Shaping a minibinder against an archaeal methyltransferase

The starting design is an 89-residue minibinder that lays its fourth strand along a strand of the target, a SAM-dependent methyltransferase from Euryarchaeota, and rests its third helix on the neighbouring sheet. Every structure here is computed, and so is every binding outcome, with no measurement behind them.

Target sequence: MEEQPDVITAIQCHHYLSREDRAKATAVCYNLLKEGGVYITFENIRPLTEEGIILGKRYWHNFQVVHGRTEEEIEENLKRFDTEYFPITVEEHLKLLRETGFRTVELFWYSYMQAGFYCIK

Starting binder: MRFEDLGRLPPGRYLVYMFLDDGRVVVAPVRVDDDGRVVPDPSSPYTQEEIRELFDRVEGMILVFYRDSISPDDVERIIDFILDLYGFR

The two are predicted to dock like this:
Amino acid sequence: MEEQPDVITAIQCHHYLSREDRAKATAVCYNLLKEGGVYITFENIRPLTEEGIILGKRYWHNFQVVHGRTEEEIEENLKRFDTEYFPITVEEHLKLLRETGFRTVELFWYSYMQAGFYCIK
Amino acid sequence: MRFEDLGRLPPGRYLVYMFLDDGRVVVAPVRVDDDGRVVPDPSSPYTQEEIRELFDRVEGMILVFYRDSISPDDVERIIDFILDLYGFR
């Protein structure tokens, strides 16, 4: 590892991982970065309550309609929640990122089903 | 999202980890030039056509970006790229 990256961006990757594997993958990214390097991750998150999940799926449905997906495509996508990917809450994300060692951890974007996190090593 | 959309990222060298719909992880070194053209790095084991075909199967990715310095504008471009991608989920 002669060259250290300045930015690592993880997009829609980690929500397929167990909690243990998620922590390992995050630590690898942290260790690879230069000091002052930026880590950005963007993935599905878990709303806190069953009511939150229902509302979040409705918002995500509407978002996909606006972006031109058919009802069939949207229904197939929404079925993947808790069957193919296993999101964690925003609070769990923030805890994991801080515990990994990032000195800055920010939630920069949130929908009910997705979030983006910005971190500095 | 298509392979050519990577051209919206800041110019530089990237390792693109492609998490495919069949569970494979494929890593391709690519370059984004100042004109937004996306080409394989000379060290790439894949042709541009092969990377484009793999990209059609991508469900998630890790972008590892190498540059001498990063500006706030560079970070904003990366964030905007990510937010635009999200509309396909």

The binder's Met61, Leu63 and Phe65 form backbone hydrogen bonds with the target's Ile11, Thr9, Val7 and Asp6. Its helix covers a largely hydrophobic surface that includes the target's Ile40, Phe42, Phe108 and Trp109. Two salt bridges join binder Arg13 to target Glu3 and binder Glu59 to target Arg80. Each mutant carries substitutions in the binder and is compared with the current lead, initially this design.

What does G87K/R89V do in the binder's tail? The modelled interaction stays about the same. Lys87, like the glycine, only grazes the target's Phe63. Val89 packs against the target's Phe63 and Gln64, where arginine had no steady partner, but this brings no net gain.

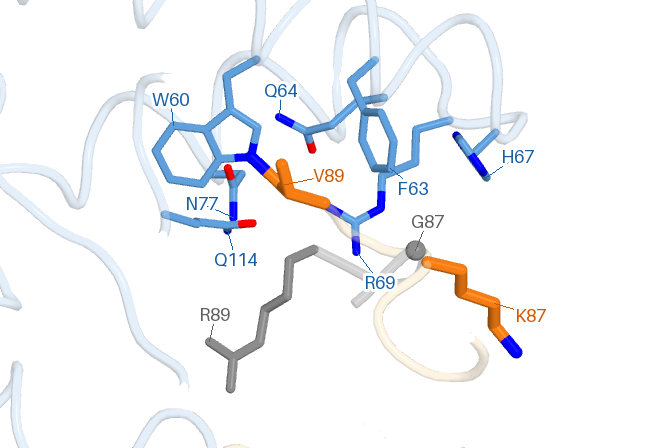
G87K/R89V near target Phe63, Gln64 and His67, with the old binder laid onto the new pose, old side chains gray, new ones orange and target residues blue. Only one of the repeated predictions is pictured each time, with dashes for its possible hydrogen bonds; the text goes by what most predictions agree on, which may be fewer bonds.

How does F19Y, in the first strand, fare? There is little change in the modelled interaction. Either ring rests on the target's Cys13, and the added hydroxyl finds no partner. Binder Glu59 loses its hydrogen bond to target Tyr16 at no evident cost.

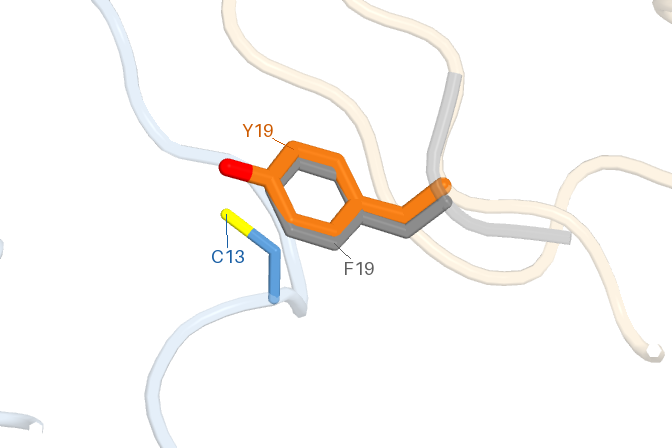
F19Y beside target Cys13.

What follows from L63Y in the pairing strand? The modelled interaction holds level. Tyr63 keeps the backbone bond to target Thr9 and reaches target Ile11, while binder Met61 stops packing there and binder Tyr86 leaves target Gln12. The larger ring seems merely to redistribute contacts.

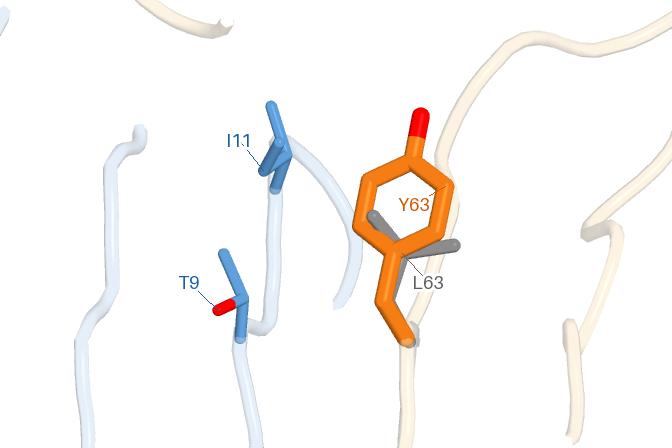
L63Y with target Thr9 and Ile11.

Does R89M, at the last residue, matter? It leaves the modelled interaction essentially unchanged. Neither arginine nor methionine holds steadily to the target, so swapping a charge for a hydrophobic chain has little to act on.

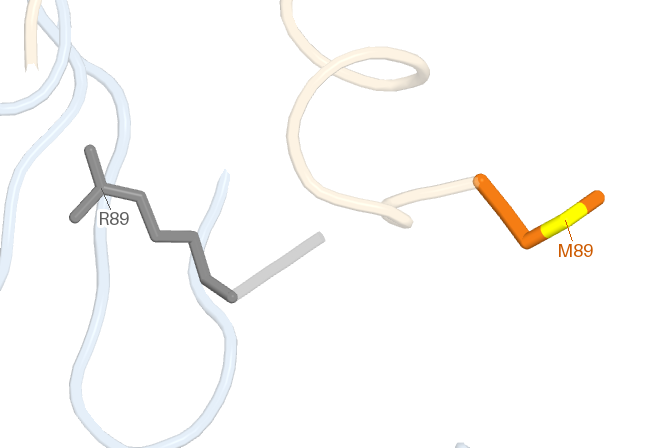
R89M, with the old binder laid onto the new pose and no target residue close enough to draw.

What about Y86F, at the end of the third helix? The modelled interaction gets much stronger, and this mutant becomes the current lead. Tyr86 lay against the target's Gln12, whereas Phe86 packs on its Ile11. Binder Leu63 adds a backbone hydrogen bond to target Thr9, though binder Met61 loses its packing on Ile11. Removing the hydroxyl probably lets the ring settle against hydrophobic surface without having to accommodate a polar group.

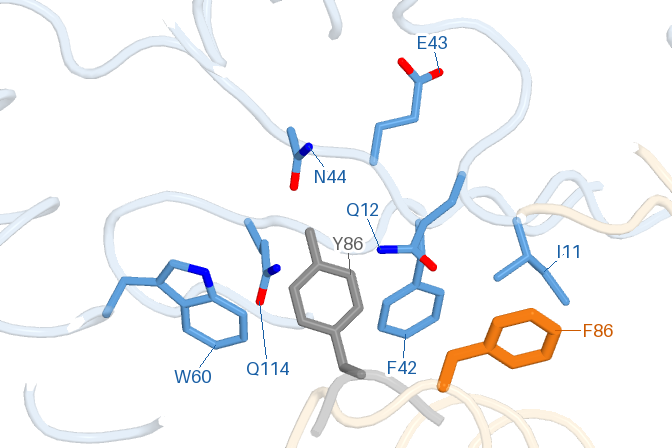
Y86F among target Ile11, Gln12, Phe42 and Gln114.

How does the pairing strand take M61I/L63T? The modelled interaction becomes much weaker. The backbone pairing survives, Ile61 packs on target Ile11, and Thr63 adds a hydrogen bond to target Thr9. However, binder Ile82 loses Thr9, and binder Phe88 loses target Gln12 and Gln114. Two side chains branched near the backbone may crowd the adjoining helix, but neither substitution can be blamed alone.

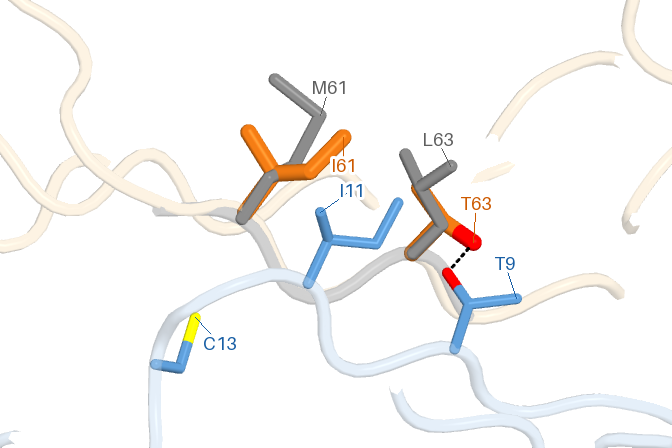
M61I/L63T opposite target Thr9, Ile11 and Cys13.

What comes of V64L/G87A, in the strand and tail? The modelled interaction gets stronger, making this the current lead, with Phe86 retained. Leu64 covers the target's Pro5 and Ile8, as valine did. Ala87 packs on target Trp109, whereas glycine only brushed Trp60 and Phe63. Binder Met61 and Leu63 also gain packing on the target strand, while Phe88 gives some up elsewhere. A little more hydrophobic bulk may improve the fit at either site, and the credit cannot be divided.

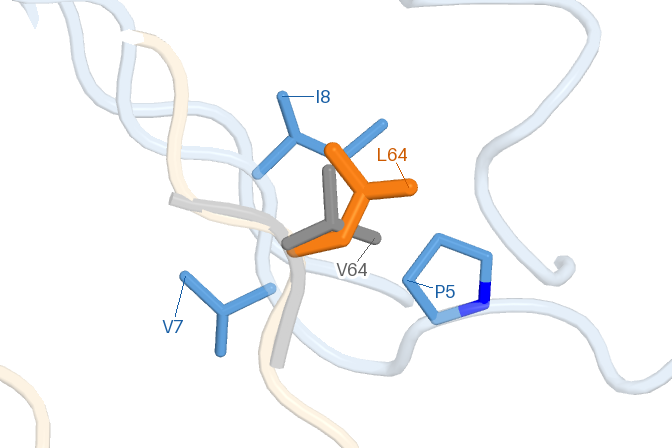
V64L beside target Pro5, Val7 and Ile8.

Does I70V/F88Y, in two loop positions, make a difference? The modelled interaction barely moves. Val70 still meets the target's Asp6 and Val7. Tyr88 keeps the backbone hydrogen bonds to target Trp60 and Gln114 and the packing on Phe63, Trp109 and Ser111, adding packing on Tyr59 and Trp60. Either aromatic ring appears to suit this patch.

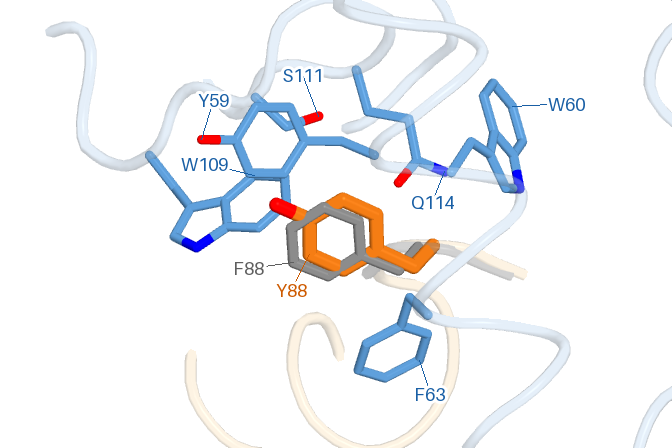
F88Y among target Tyr59, Trp60, Phe63 and Trp109.

What happens with G60A, early in the pairing strand? No real shift appears in the modelled interaction. Alanine turns a glancing approach into packing on the target's Gln12 and Cys13, so there is room for a methyl group but no evident reward.

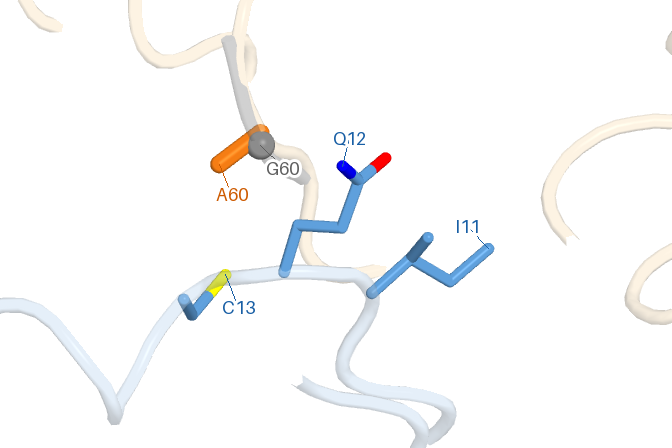
G60A near target Ile11, Gln12 and Cys13.

Where does F19L/A87G take the design? The modelled interaction gets weaker. Leu19 keeps the contact with target Cys13 and adds Tyr16, but Gly87 loses target Trp109, and binder Met61 and Leu63 lose their packing on the target strand. This fits a useful role for the methyl group of Ala87, although the loss of the ring at binder position 19 could also be responsible.

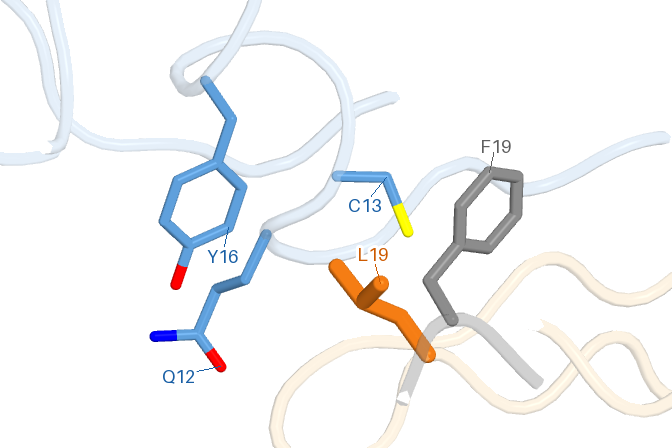
F19L near target Gln12, Cys13 and Tyr16.

What is the effect of Y66L, at the far end of the pairing strand? It makes the modelled interaction much weaker. Tyrosine spans the target's Glu3, Gln4 and Pro5, while leucine reaches only Pro5. Binder Arg67 also loses its backbone hydrogen bond to target Asp6, though Ser69 gains one. The broad ring probably holds the target's N-terminal loop in a way that leucine cannot.

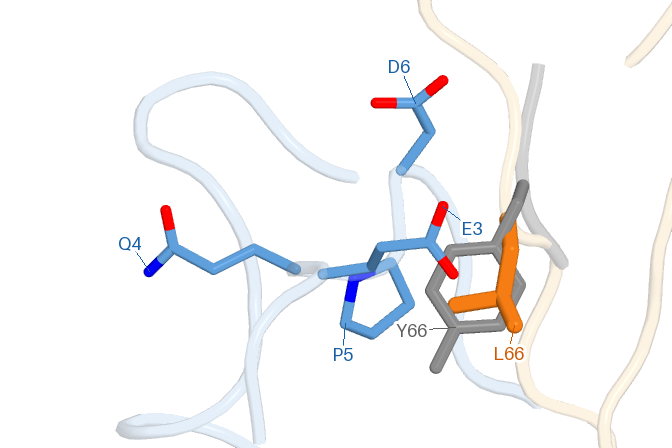
Y66L alongside target Glu3, Gln4, Pro5 and Asp6.

And F65K, one residue earlier? The modelled interaction is about as strong as before. Lys65 preserves the backbone bonds to target Asp6 and Val7, still packs on Val7, and adds a salt bridge to Asp6. Such a bridge may gain little over what water already offers both charges.

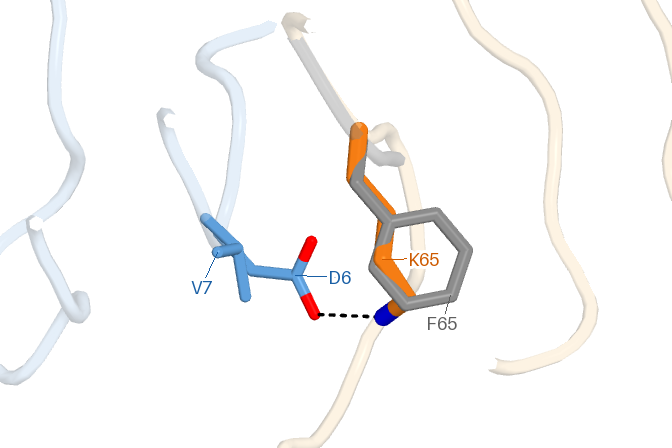
F65K with target Asp6 and Val7.

How does I62A/R89Y, in the strand and tail, compare? It leaves the modelled interaction roughly where it was. Ala62 gives up isoleucine's packing on target Ala10 and Cys13. Tyr89 rests on target Phe63, as arginine does in the current lead, and adds a backbone hydrogen bond to Gln114. The effects may cancel, or both may be small.

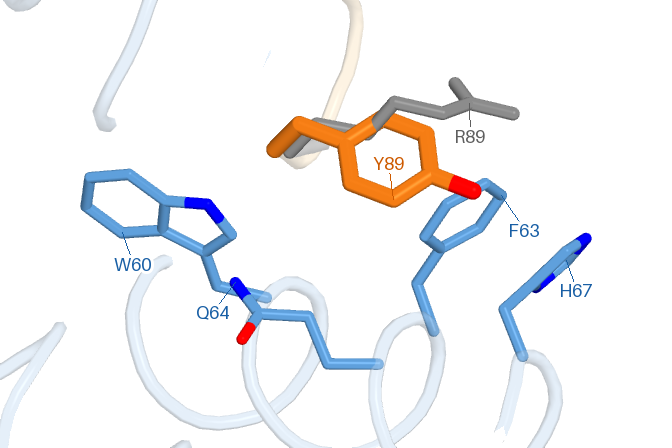
R89Y near target Trp60, Phe63, Gln64 and His67.

What does Y66H/F86T bring to the strand and helix? The modelled interaction weakens sharply. His66 retains the target's Glu3 and Pro5 but misses Gln4. Thr86 retains target Gln12 and Phe42 but loses Ile11 and the backbone hydrogen bond to Gln114. Both sites trade a large ring for something smaller, so either or both could explain the drop.

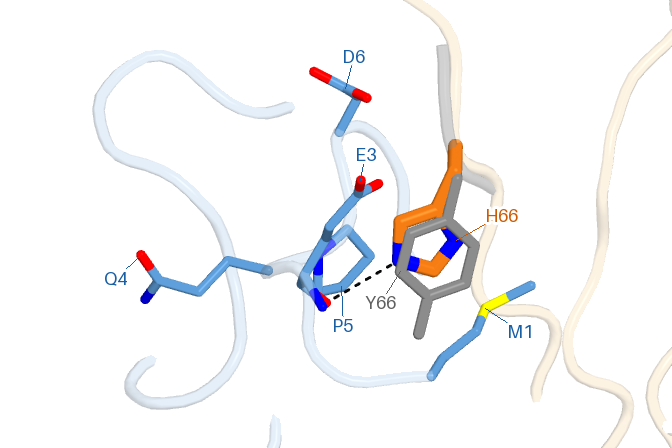
Y66H beside target Glu3, Gln4 and Pro5.

What results from R67I/L83F, in a loop and the third helix? The modelled interaction shows no clear change. Ile67 keeps the backbone bond to target Asp6 and adds packing there. Phe83 meets the same target rings as leucine, Phe108 and Trp109, suggesting that either hydrophobic shape serves.

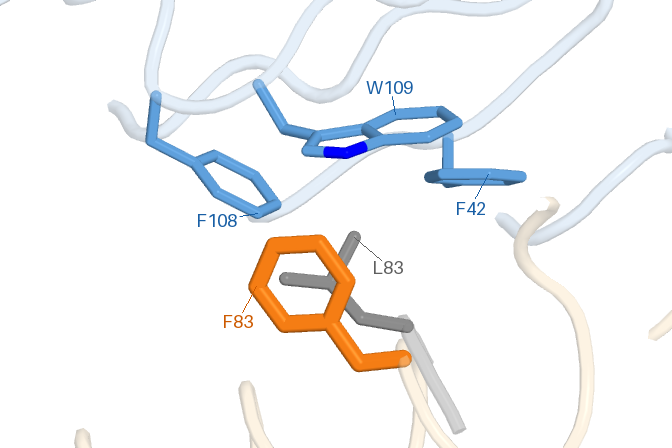
L83F with target Phe42, Phe108 and Trp109.

How does the binder respond to I62W/I78V, in the strand and helix? The modelled interaction remains comparable. Trp62 keeps target Ala10 and Cys13 and extends to His14, with a hydrogen bond, while Val78 still touches target Ile40. Binder Phe19 shifts from target Cys13 to Tyr16, so the large ring may partly displace existing packing.

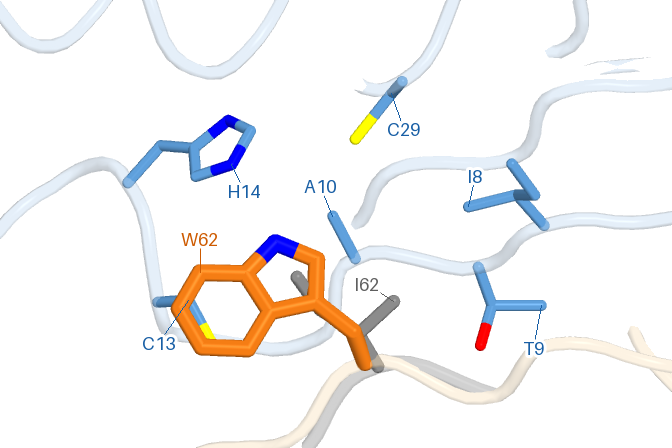
I62W near target Ala10, Cys13 and His14.

What about E59A/L63M, both in the pairing strand? The modelled interaction is largely unaffected. Ala59 loses the hydrogen bond to target Tyr16 and the salt bridge to Arg80, while Met63 reproduces leucine's contacts with target Thr9. Those two polar links appear dispensable in this setting.

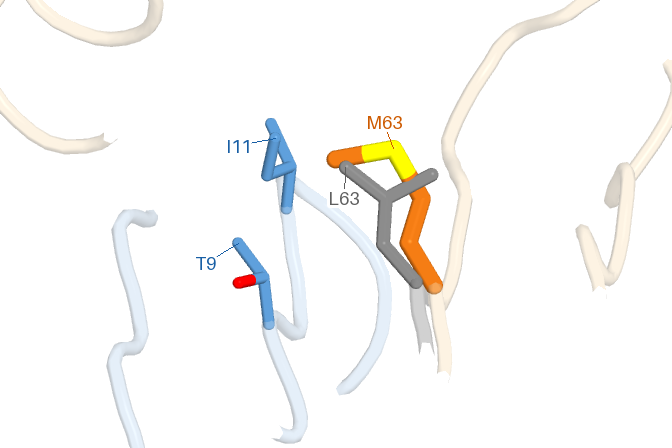
L63M with target Thr9 and Ile11.

What does F86Y do in the helix of the current lead? The modelled interaction gets weaker. Tyr86 hydrogen-bonds to the backbone of target Phe42 and Glu43 and reaches Trp109, but loses the packing on Ile11 and the backbone bond to Gln114. Binder Phe88 also loses its bond to target Trp60 and its packing on Trp109. The hydroxyl seems to satisfy itself by pulling the ring and tail out of a better arrangement, consistent with the outcome of Y86F.

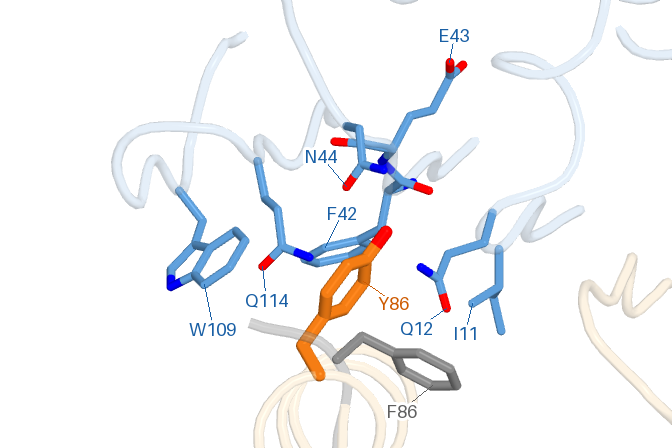
F86Y among target Ile11, Phe42, Glu43 and Gln114.

How does F65L/I82V, in the strand and helix, turn out? The modelled interaction stays much the same. Leu65 maintains the backbone pairing and the contact with target Val7. Val82 loses target Thr9 but holds Ile11 and Phe42, apparently the more useful part of its packing.

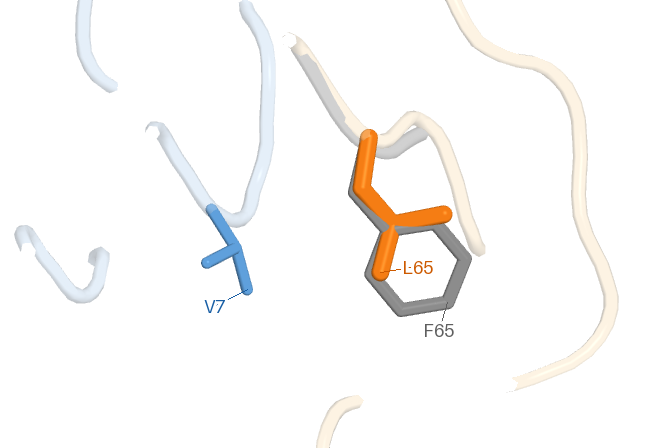
F65L beside target Val7.

The best design overall carries V64L/Y86F/G87A. Its modelled interaction is much stronger than the starting design's, and its interface is predicted with confidence.

Final binder: MRFEDLGRLPPGRYLVYMFLDDGRVVVAPVRVDDDGRVVPDPSSPYTQEEIRELFDRVEGMILLFYRDSISPDDVERIIDFILDLFAFR

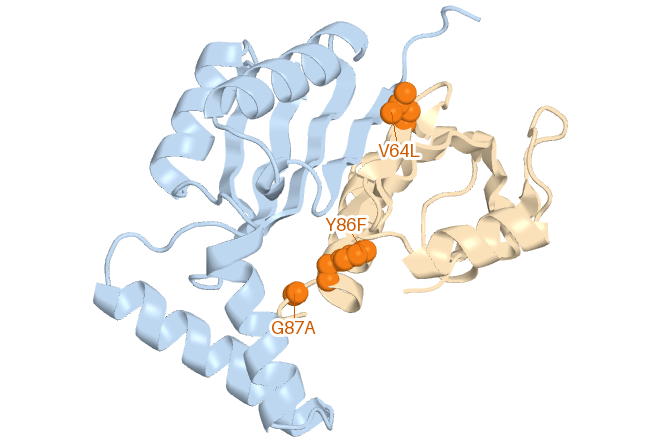
The final complex, with the target pale blue, the binder pale orange and side chains that differ from the start as orange spheres.

For this target, the predictions favor a binder strand paired with the target's Asp6 to Ile11, backed by a hydrophobic helix in which binder positions 78, 79, 82 and 83 cover target Ile40, Phe42, Phe108 and Trp109. The clearest side-chain preferences are binder Phe86, against target Ile11 and Phe42, and binder Tyr66, across target Glu3 to Pro5. Leu64 and Ala87 are favored as a pair, and an aromatic residue at binder position 88 suits the patch around target Phe63 and Trp109.

Binder positions 59, 62, 65, 67 and 89 appear tolerant, though most were varied alongside another substitution. The predictions argue against tyrosine at 86, leucine at 66, and the combinations M61I/L63T, F19L/A87G and Y66H/F86T. Added hydrogen bonds and salt bridges do not reliably improve modelled binding here, and well-seated rings at positions 66 and 86 seem to count for more.